Target, a semialdehyde dehydrogenase NAD-binding domain-containing protein from Leotiomycetes: MTSVALVGATGLVGSQLLATLLSHPSISSVHSLSRRQPTGTSPKLQPLVSSETAQWSTQLSSIAPPPSIFFSALGTTRGAAGSFEAQRLIDYDLNLALAQAAKASGVKVYVLVSSGGANPHSVLGYPKMKGELEEAVKALDFEHTVILRPGLLVGDRQESRPAEFVVRKIAGFAGALSNGLKDFWAQDDDVVGRAAVSAGLQALEGKGPKVSVVGQSDIVRLGRTEWKA

Starting design, a minibinder of 83 residues: ESLEEIERVRKDVLLIYRLLKVEQKELVKEGYSPSEVVDILEEAVDIIEERLQGSAIYLELFMEYRDEFMEEVRREMAELAKQ

Modelled complex:
């Protein structure tokens, strides 16, 4: 039975990651760092709620014994953050600080949900930031580091709200008109969540390389094709 | 990434925004009020941004045009509301 910690549980991938961890027979407890209470209930769920993200490193360090795996699906949108600079404070600075606290606490496996196109040498700010984060967490030298690079995410499939319907129509038309967007719905967020859990648990068992970069095809393999609860 | 890849992705992003403009007109035809159209499109843009988080180049370029797009929508819907 394995104890884990998770940050970013309210996002698309993070919510699926949380749901997967809570239902997984190998997981005994999930410590979730969040600004607000996660939705749902489970005896495995141990929320660490603080609207002050500066407290999250201390909260993570207070978990005794330290969790075996720390999952980060932490990220914000530029719209929600208000600027790229504000986004960077969350997606890079806070993310790295939490990874540092996890390493110092004795966490063995670090799993990061990154982004396709992450590149520390990019001329674009966001791809560069994601690539720089990947390099920084690799340098922390966890026993295993797993970096998932998904593609374009498929969100909630409910069509009850007009905005969801608009997005669905745009995805259909854009996919028909552009090869780059033909896979606009190609990466299910639940498949990414399951792939993260699978890769994390395999790493904890000593399987795979010290640093594993998990791309779209491996995400589909781990989270759908080979997935067994 | 190359300048060629960046411009290829920019074309895709601009296509997404053109399709959003089509949907703006369709929402008006369906009878949504100007303020409802603004709210629906802002939410749609937020959903798209969230889904682009898996693709860093698409996300970066999508966000370059977001504020300009929403300002244009708000201006057009405010003008329509005066009619």
């Amino acid at each position: 039975m394995t104890s884990v910690a998770l940050v970013g549980a309210t996002g698309l991938v993070g919510s699926q990651l949380l749901a997967t961890l809570l239902s997984h027979p190998s997981i005994s407890s999930v410590h979730s760092l969040s600004r607000r209470q996660p939705t749902g209930t489970s005896p495995k769920l141990q929320p660490l709620v603080s609207s002050e993200t500066a407290q999250w490193s201390t909260q993570l360090s207070s978990i005794a014994p330290p969790p075996s795996i720390f999952f980060s699906a932490l990220g914000t949108t530029r719209g929600a953050a208000g600027s790229f600079e504000a986004q960077r404070l969350i997606d890079y600075d806070l993310n790295l600080a939490l990874a540092q606290a996890a390493k110092a606490s004795g966490v063995k496996v670090y799993v990061l949900v990154s982004s396709g196109g992450a590149n520390p040498h990019s001329v674009l700010g966001y791809p560069k930031m994601k690539g720089e984060l990947e390099e920084a967490v690799k340098a922390l030298d966890f026993e295993h580091t797993v970096i998932l690079r998904p593609g374009l995410l498929v969100g909630d499939r409910q069509e009850s709200r007009p905005a969801e319907f608009v997005v669905r129509k745009i995805a259909g038309f854009a996919g028909a008109l552009s090869n780059g967007l033909k896979d606009f719905w190609a990466q299910d967020d639940d498949v990414v969540g399951r792939a993260a859990v699978s890769a994390g648990l395999q790493a904890l068992e000593g399987k795979g390389p010290k640093v594993s970069v998990v791309g779209q095809s491996d995400i589909v393999r781990l989270g759908r094709t080979e997935w067994k609860a | 990434e190359s300048l060629e890849e960046i411009e290829r992705v920019r074309k895709d992003v601009l296509l997404i925004y053109r399709l959003l403009k089509v949907e703006q007109k369709e929402l008006v035809k369906e009878g949504y009020s100007p303020s409802e159209v603004v709210d629906i499109l802002e939410e749609a843009v937020d959903i798209i941004e969230e889904r682009l988080q898996g693709s860093a180049i698409y996300l970066e370029l999508f966000m370059e045009y977001r504020d300009e797009f929403m300002e244009e929508v708000r201006r057009e819907m405010a003008e329509l509301a005066k009619q």

The binder's first and second helices cover a largely hydrophobic stretch of the target running from Pro162 to Trp185, with charged Arg161, Glu164 and Lys169 alongside. Its turn between the second and third helices meets the target's Ser115 and Gly116, and its third helix lies against the target's Leu124, Tyr126, Pro127 and Arg78.

Every structure and binding outcome here is computed, and none has been measured. Each step makes two substitutions in the working design, the best one so far, and is judged against it.

## Step 1: positions 43 and 44

Were the binder to take on Glu43Asp and Ala44Gln, the predicted result would be a loss of binding. In the second helix, Glu43 forms a salt bridge with the target's Arg161 and Ala44 rests on its Val166. Both replacements contact the target's Pro162 instead, and the pose shifts. Aspartate may be too short for the bridge, or glutamine too bulky for the space. Neither is kept.

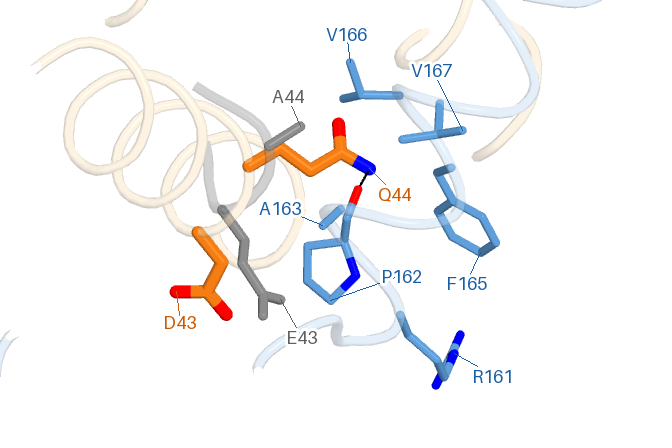
Glu43Asp and Ala44Gln near the target's Arg161, Pro162 and Val166, with old side chains gray, new ones orange and target residues blue. Dashes in these pictures mark polar contacts in a single prediction; some don't hold up in repeat predictions, and the text doesn't count them.

## Step 2: positions 54 and 58

The predicted outcome of Gly54Asn with Tyr58Ala is a large loss of binding. Gly54 ends the second helix and makes backbone hydrogen bonds to the target's Ser115 and Gly116, while Tyr58, in the third helix, lies against its Leu181. The variant cannot be placed with confidence, so its contacts are unknown. Crowding at the turn and removal of an aromatic ring are both plausible causes, and the pair is dropped.

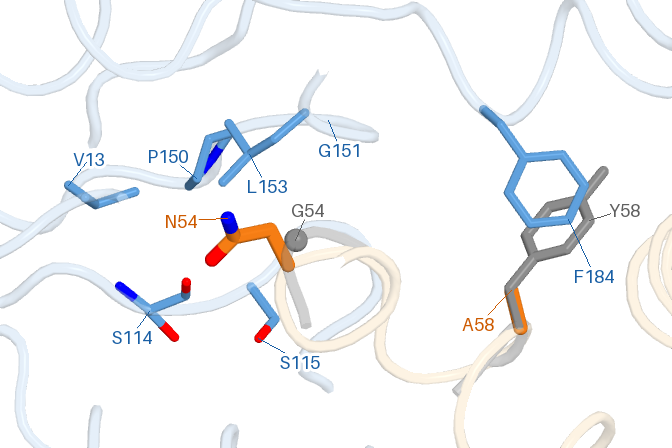
Gly54Asn and Tyr58Ala with the target's Ser115, Pro150, Leu153 and Phe184.

## Step 3: positions 48 and 58

With Ile48Val and Tyr58Phe, modelled engagement with the target likely remains steady. Val48, in the second helix, retains the target's Val167 and adds Trp185. Phe58 retains the target's Leu181 and adds Phe184. Both residues still suit their hydrophobic surroundings, and the tyrosine hydroxyl appears dispensable. The working design is unchanged.

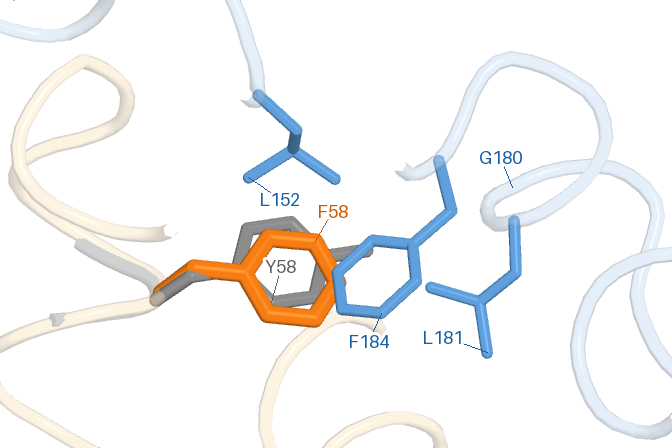
Tyr58Phe beside the target's Leu152, Leu181 and Phe184.

## Step 4: positions 32 and 56

Were the binder to adopt Tyr32Glu and Ala56Phe, it would be expected to bind less well. Tyr32, in a loop, covers the target's Pro162, whereas glutamate finds no stable partner. Ala56 starts the third helix against the target's Tyr126 and Pro127. Phenylalanine extends to Ala118 and Lys130 but loses the backbone hydrogen bond to Ser115, and the binder's Ile57 and Glu60 leave Pro127. The ring may be wedging the helix away. Both substitutions are discarded.

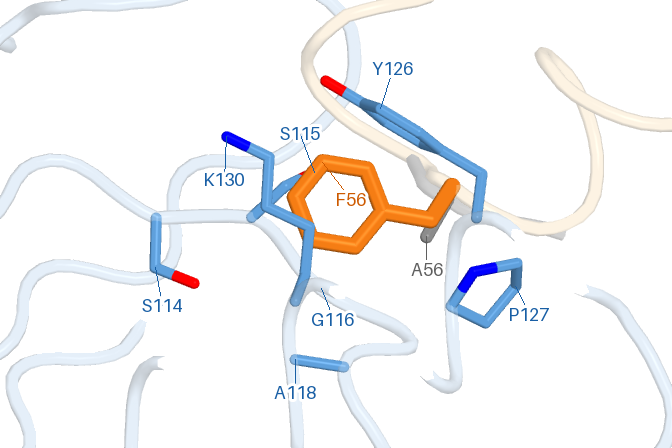
Ala56Phe among the target's Ser115, Tyr126, Pro127 and Lys130.

## Step 5: positions 54 and 60

The computed outcome of Gly54Met with Glu60Phe is a loss of binding. Met54 reaches the target's Val113, Pro150 and Leu153, but the backbone hydrogen bonds from binder positions 51, 53 and 54 to Leu153 and Ser115 disappear. In the third helix, Phe60 preserves glutamate's packing but cannot replace its salt bridge to the target's Arg78 or its hydrogen bond to the Tyr126 backbone. New hydrophobic contact seems poor compensation for these polar bonds, and neither change stays.

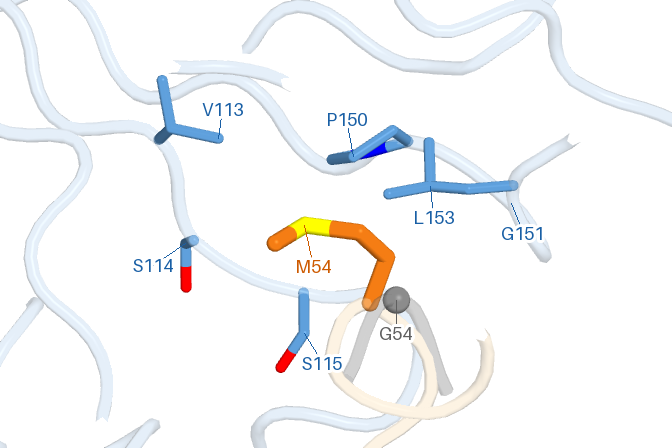
Gly54Met near the target's Val113, Pro150 and Leu153.

## Step 6: positions 1 and 15

The Glu1Met, Leu15Ala variant's predicted engagement with the target likely fades. The N-terminal Glu1 hydrogen-bonds to the target's Asn119, Ser122 and the Val123 backbone, while methionine only grazes Asn119. In the first helix, shortening Leu15 to alanine removes its contact with the target's Leu177. Either loss could be responsible, and the pair is set aside.

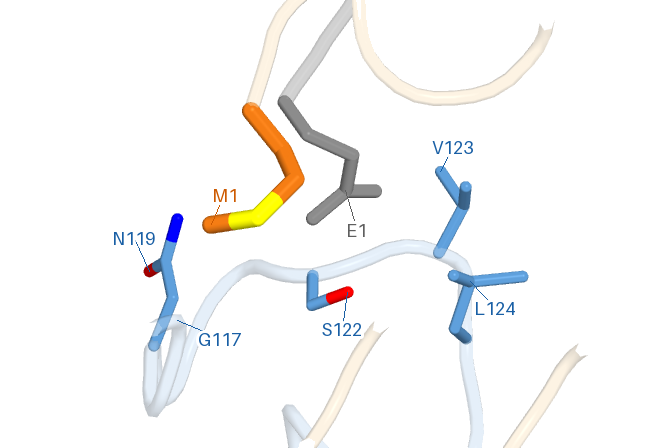
Glu1Met beside the target's Asn119, Ser122 and Val123.

## Step 7: positions 51 and 56

Were the binder to take on Arg51Lys and Ala56Tyr, the predicted result would be a large loss of binding. Lys51, in the second helix, keeps arginine's backbone hydrogen bond to the target's Leu153 but loses the salt bridge with Glu164. Tyr56 reaches the target's Lys130 and gives up the backbone bonds to both Ser115 and Gly116. A second ring at 56 thus accompanies a disturbed turn, although the lysine may contribute. Neither is retained.

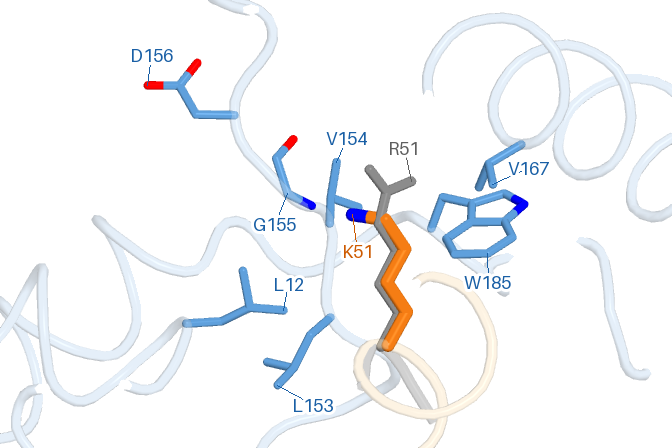
Arg51Lys with the target's Leu153, Val167 and Trp185.

## Step 8: positions 51 and 56

The expected outcome of Arg51Tyr with Ala56Gln is weaker binding. Tyr51 lies against the target's Val167 and Trp185 without the Leu153 backbone bond or the Glu164 salt bridge. Gln56 makes no lasting contact, and the binder's Gln53 loses its bond to the target's Ser115. Position 56 may dislike extra size whether aromatic or polar. The working design stands.

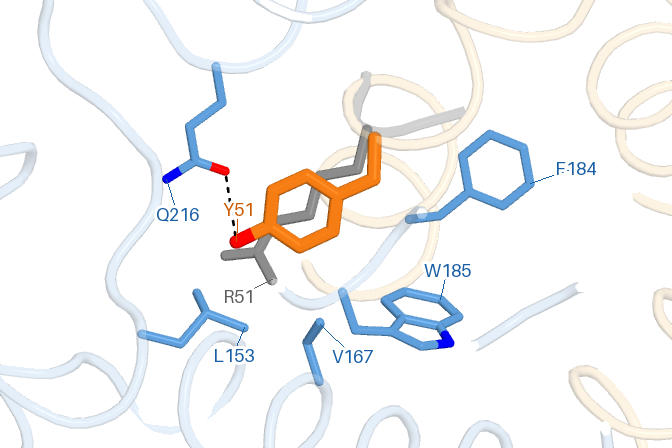
Arg51Tyr near the target's Leu153, Val167 and Trp185, with the old binder overlaid on the new pose.

## Step 9: positions 54 and 63

With Gly54Asn and Met63Gln, modelled engagement likely weakens. Asn54 hydrogen-bonds to the target's Ser114 backbone and touches Pro150, but loses glycine's bond to Ser115. Gln63, in the third helix, adds hydrogen bonds to the target's Arg78, where methionine only packs. Every replacement of Gly54 so far belongs to a poorer design, which suggests that the turn favors glycine's small size or backbone freedom. Both changes are dropped.

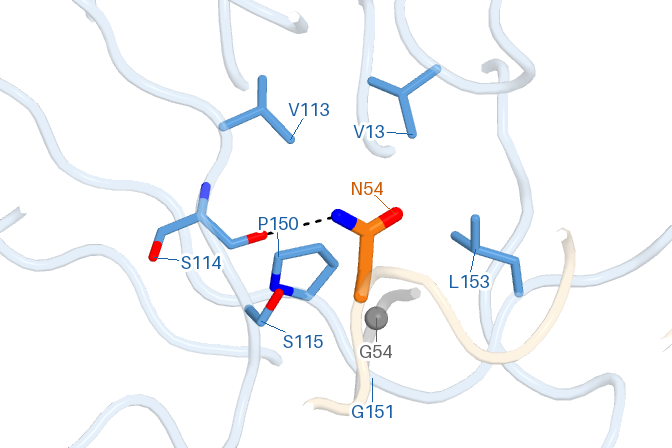
Gly54Asn among the target's Ser114, Ser115 and Pro150.

## Step 10: positions 25 and 55

Were the binder to acquire Lys25Gly and Ser55Asn, the predicted result would be an improvement in binding. Position 25, in the first helix, has no consistent target contact with either residue. In the turn, Ser55 makes a backbone hydrogen bond to the target's Ser115 and packs against Leu152, whereas Asn55 only brushes that area. The binder's Ala44 picks up the target's Ala163, but the contacts do not really explain the gain. Both substitutions enter the working design.

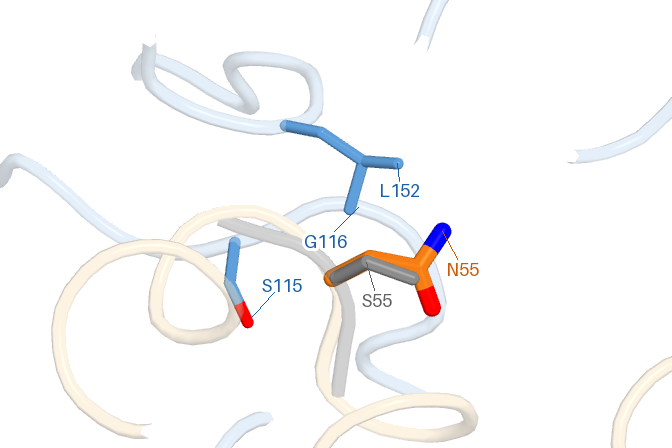
Ser55Asn beside the target's Ser115, Gly116 and Leu152.

## Step 11: positions 21 and 60

The computed outcome of Lys21Ala with Glu60Asp is no real change in binding. Position 21, in the first helix, holds no steady contact before or after. Asp60 preserves the packing against the target's Leu124, Tyr126 and Pro127 and the hydrogen bond to the Tyr126 backbone, adding another to Gly125. The shorter acid appears to do the same job, and neither change is adopted.

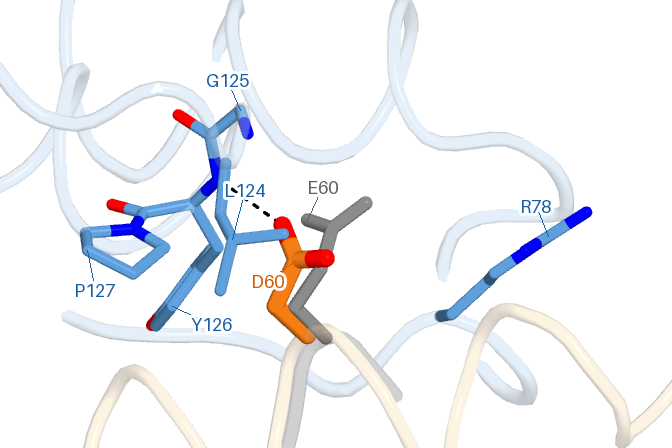
Glu60Asp with the target's Arg78, Gly125, Tyr126 and Pro127.

## Step 12: positions 53 and 63

The Gln53Met, Met63Glu variant's predicted engagement with the target likely intensifies. Near the end of the second helix, Met53 gives up glutamine's hydrogen bond to the target's Tyr126 but lies along Gly75, Thr76 and Thr77, keeping the backbone bond to Ser115. Glu63 adds hydrogen bonds with the target's Arg78. A flexible nonpolar chain may fit this loop well, though the two contributions cannot be separated. Both are carried forward.

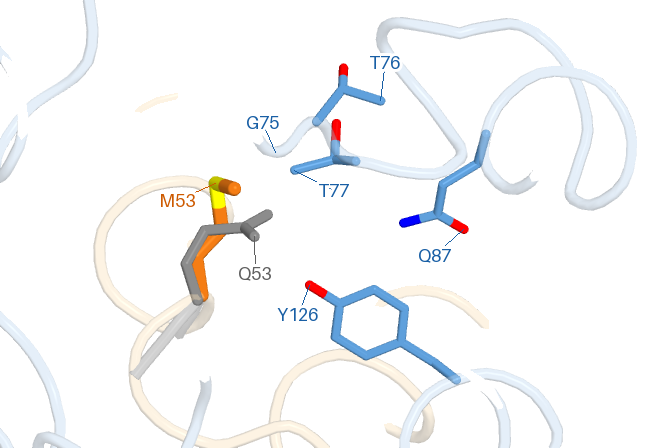
Gln53Met near the target's Gly75, Thr76, Thr77 and Tyr126.

## Step 13: positions 12 and 51

Were the binder to take on Asp12Gly and Arg51Leu, no real change in binding would be predicted. In the first helix, Gly12 loses aspartate's hydrogen bond to the target's Ser178. Leu51 keeps the backbone bond to the target's Leu153 and the packing against Leu153 and Trp185. It forfeits the Glu164 salt bridge but also removes a positive charge from beside the target's Arg157, which may offset that loss. The bridge therefore looks optional, pointing toward position 56 as the trouble in steps 7 and 8. Neither change is kept.

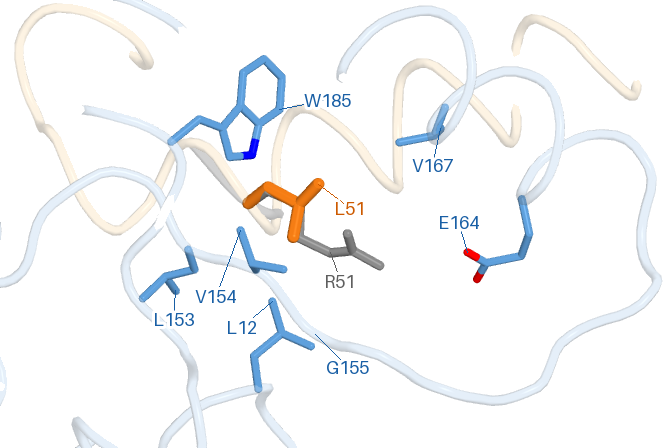
Arg51Leu among the target's Leu153, Glu164 and Trp185.

## Step 14: positions 59 and 63

The predicted outcome of Leu59Val with Glu63Ser is a gain in binding. In the third helix, Val59 stays on the target's Tyr126 but leaves Thr77, and Ser63 still touches Arg78 without glutamate's hydrogen bonds. The binder's Glu49 and Arg66 gain contacts with the target's Gly79. Smaller side chains may let this loop settle against the binder, and the hydrogen bonds at 63 seem unnecessary. Both join the working design.

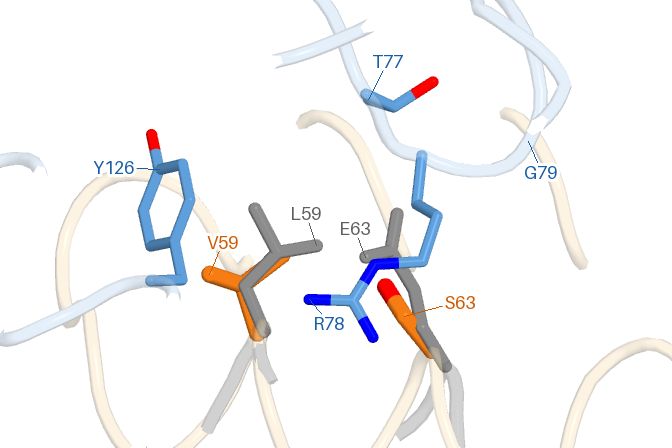
Leu59Val and Glu63Ser beside the target's Thr77, Arg78, Gly79 and Tyr126.

## Step 15: positions 15 and 56

With Leu15Trp and Ala56Tyr, modelled engagement likely falls sharply. Trp15 contacts the target's Leu177 just as leucine does. Tyr56 spreads onto the target's Ser114, Ser115, Gly117, Ala118 and Lys130, while the binder's Arg51 loses its bonds to Leu153 and Glu164. As before, bulk at 56 appears to displace its neighbors, though tryptophan may share the blame. The pair is discarded.

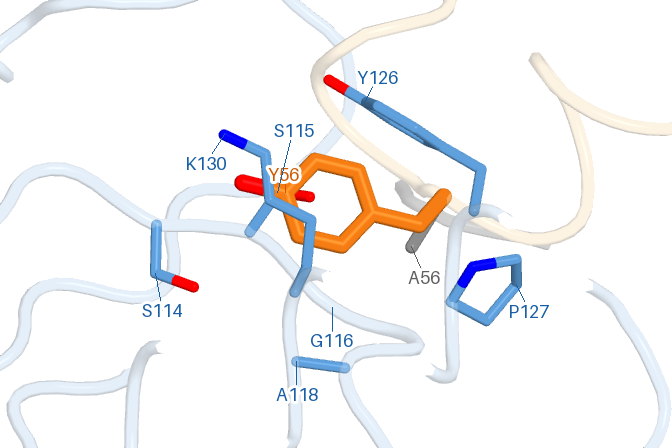
Ala56Tyr among the target's Ser115, Ala118, Tyr126 and Lys130.

## Step 16: positions 53 and 58

Were the binder to adopt Met53Glu and Tyr58Phe, the expected result would be a loss of binding. Glu53 retains the target's Thr77 and the Ser115 backbone bond but loses methionine's packing against Thr76 and Tyr126. Phe58 again adds the target's Phe184. Since Tyr58Phe is tolerated in step 3, the likelier cause is a charge replacing nonpolar contact at 53. Neither goes forward.

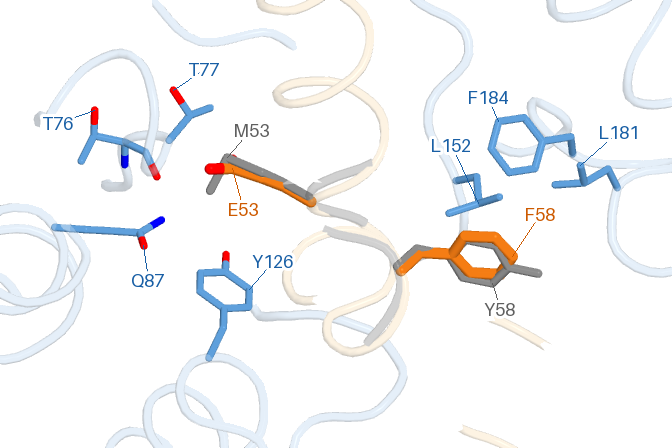
Met53Glu and Tyr58Phe with the target's Thr76, Thr77, Tyr126 and Phe184.

## Step 17: positions 1 and 20

The computed outcome of Glu1Ser with Leu20Lys is a large loss of binding. Ser1 keeps none of glutamate's hydrogen bonds to the target's Asn119, Ser122 and Val123. Lys20, in the first helix, still touches the target's Ile170, but brings a charge to a hydrophobic contact. Either could be costly, and both are dropped.

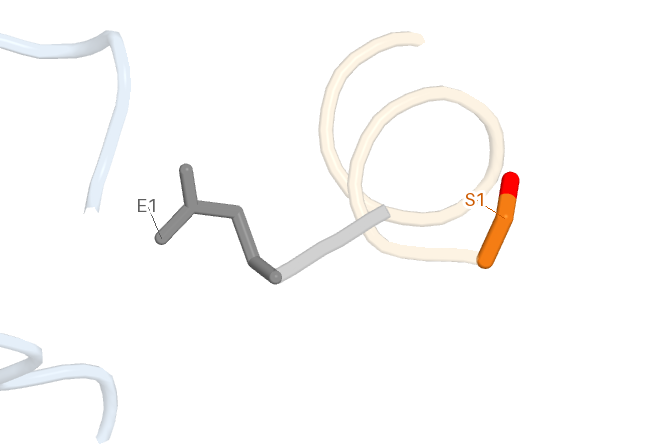
Glu1Ser with the old binder overlaid on the new pose and no target residue close enough to draw.

## Step 18: positions 50 and 60

The Glu50Arg, Glu60Asp variant's predicted engagement with the target likely holds steady. In the second helix, position 50 exchanges the target's Leu12 for Thr77, with no salt bridge either way. Asp60 leaves the target's Leu124 but retains the Arg78 salt bridge and the Tyr126 backbone bond, again suggesting that either acid serves. The working design is unchanged.

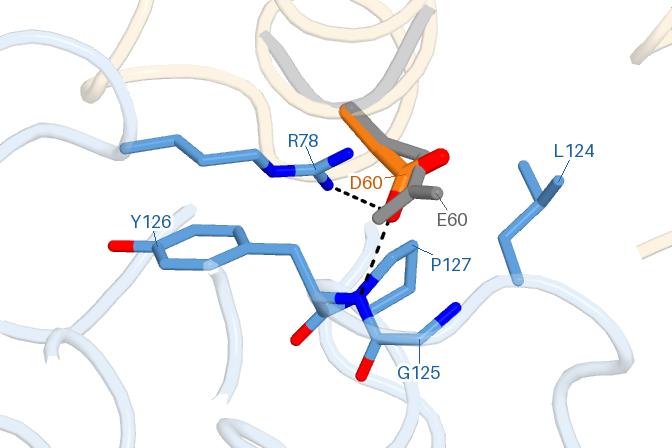
Glu60Asp beside the target's Arg78, Leu124, Tyr126 and Pro127.

## The resulting design

The best design comes from step 14 and differs from the start by Lys25Gly, Gln53Met, Ser55Asn, Leu59Val and Met63Ser. It is predicted to bind far better than the starting design, with a confidently modelled interface.

Final sequence: ESLEEIERVRKDVLLIYRLLKVEQGELVKEGYSPSEVVDILEEAVDIIEERLMGNAIYVELFSEYRDEFMEEVRREMAELAKQ

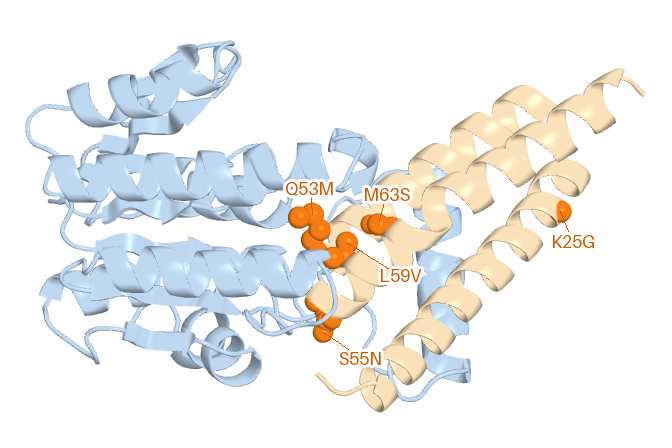
The whole final complex, with the target pale blue, the binder pale orange and side chains that differ from the start as orange spheres.

## What the target wants

The predictions favor a close backbone fit around the binder's turn, with positions 51, 53, 54 and 56 hydrogen-bonded to the target's Leu153, Ser115 and Gly116. They favor glycine at 54 and alanine at 56: every variant with a larger residue at either fares worse, even when it adds contacts. Nearby, the favored combination is nonpolar Met53 against the target's Thr76, Thr77 and Tyr126, with Asn55 and the compact Val59 and Ser63. All substitutions come in pairs, so these individual preferences remain inferences.

Along the target's hydrophobic stretch, the models favor leucines at binder positions 15 and 20, tyrosine at 32, alanine at 44, isoleucine or valine at 48, and tyrosine or phenylalanine at 58. The binder's Ile16, Leu19, Ile40, Ile47 and Leu52 also cover this surface but are untested. The favored polar anchors are Glu1 at the target's Asn119 and Ser122, Glu43 at its Arg161, and either acid at 60 between its Arg78 and Tyr126. Binder positions 12, 21 and 50 appear permissive, and 51 accepts leucine with its backbone bond intact.

The predictions argue against crowding the turn, stripping those polar anchors, or putting a charge at binder positions 20, 32 or 53.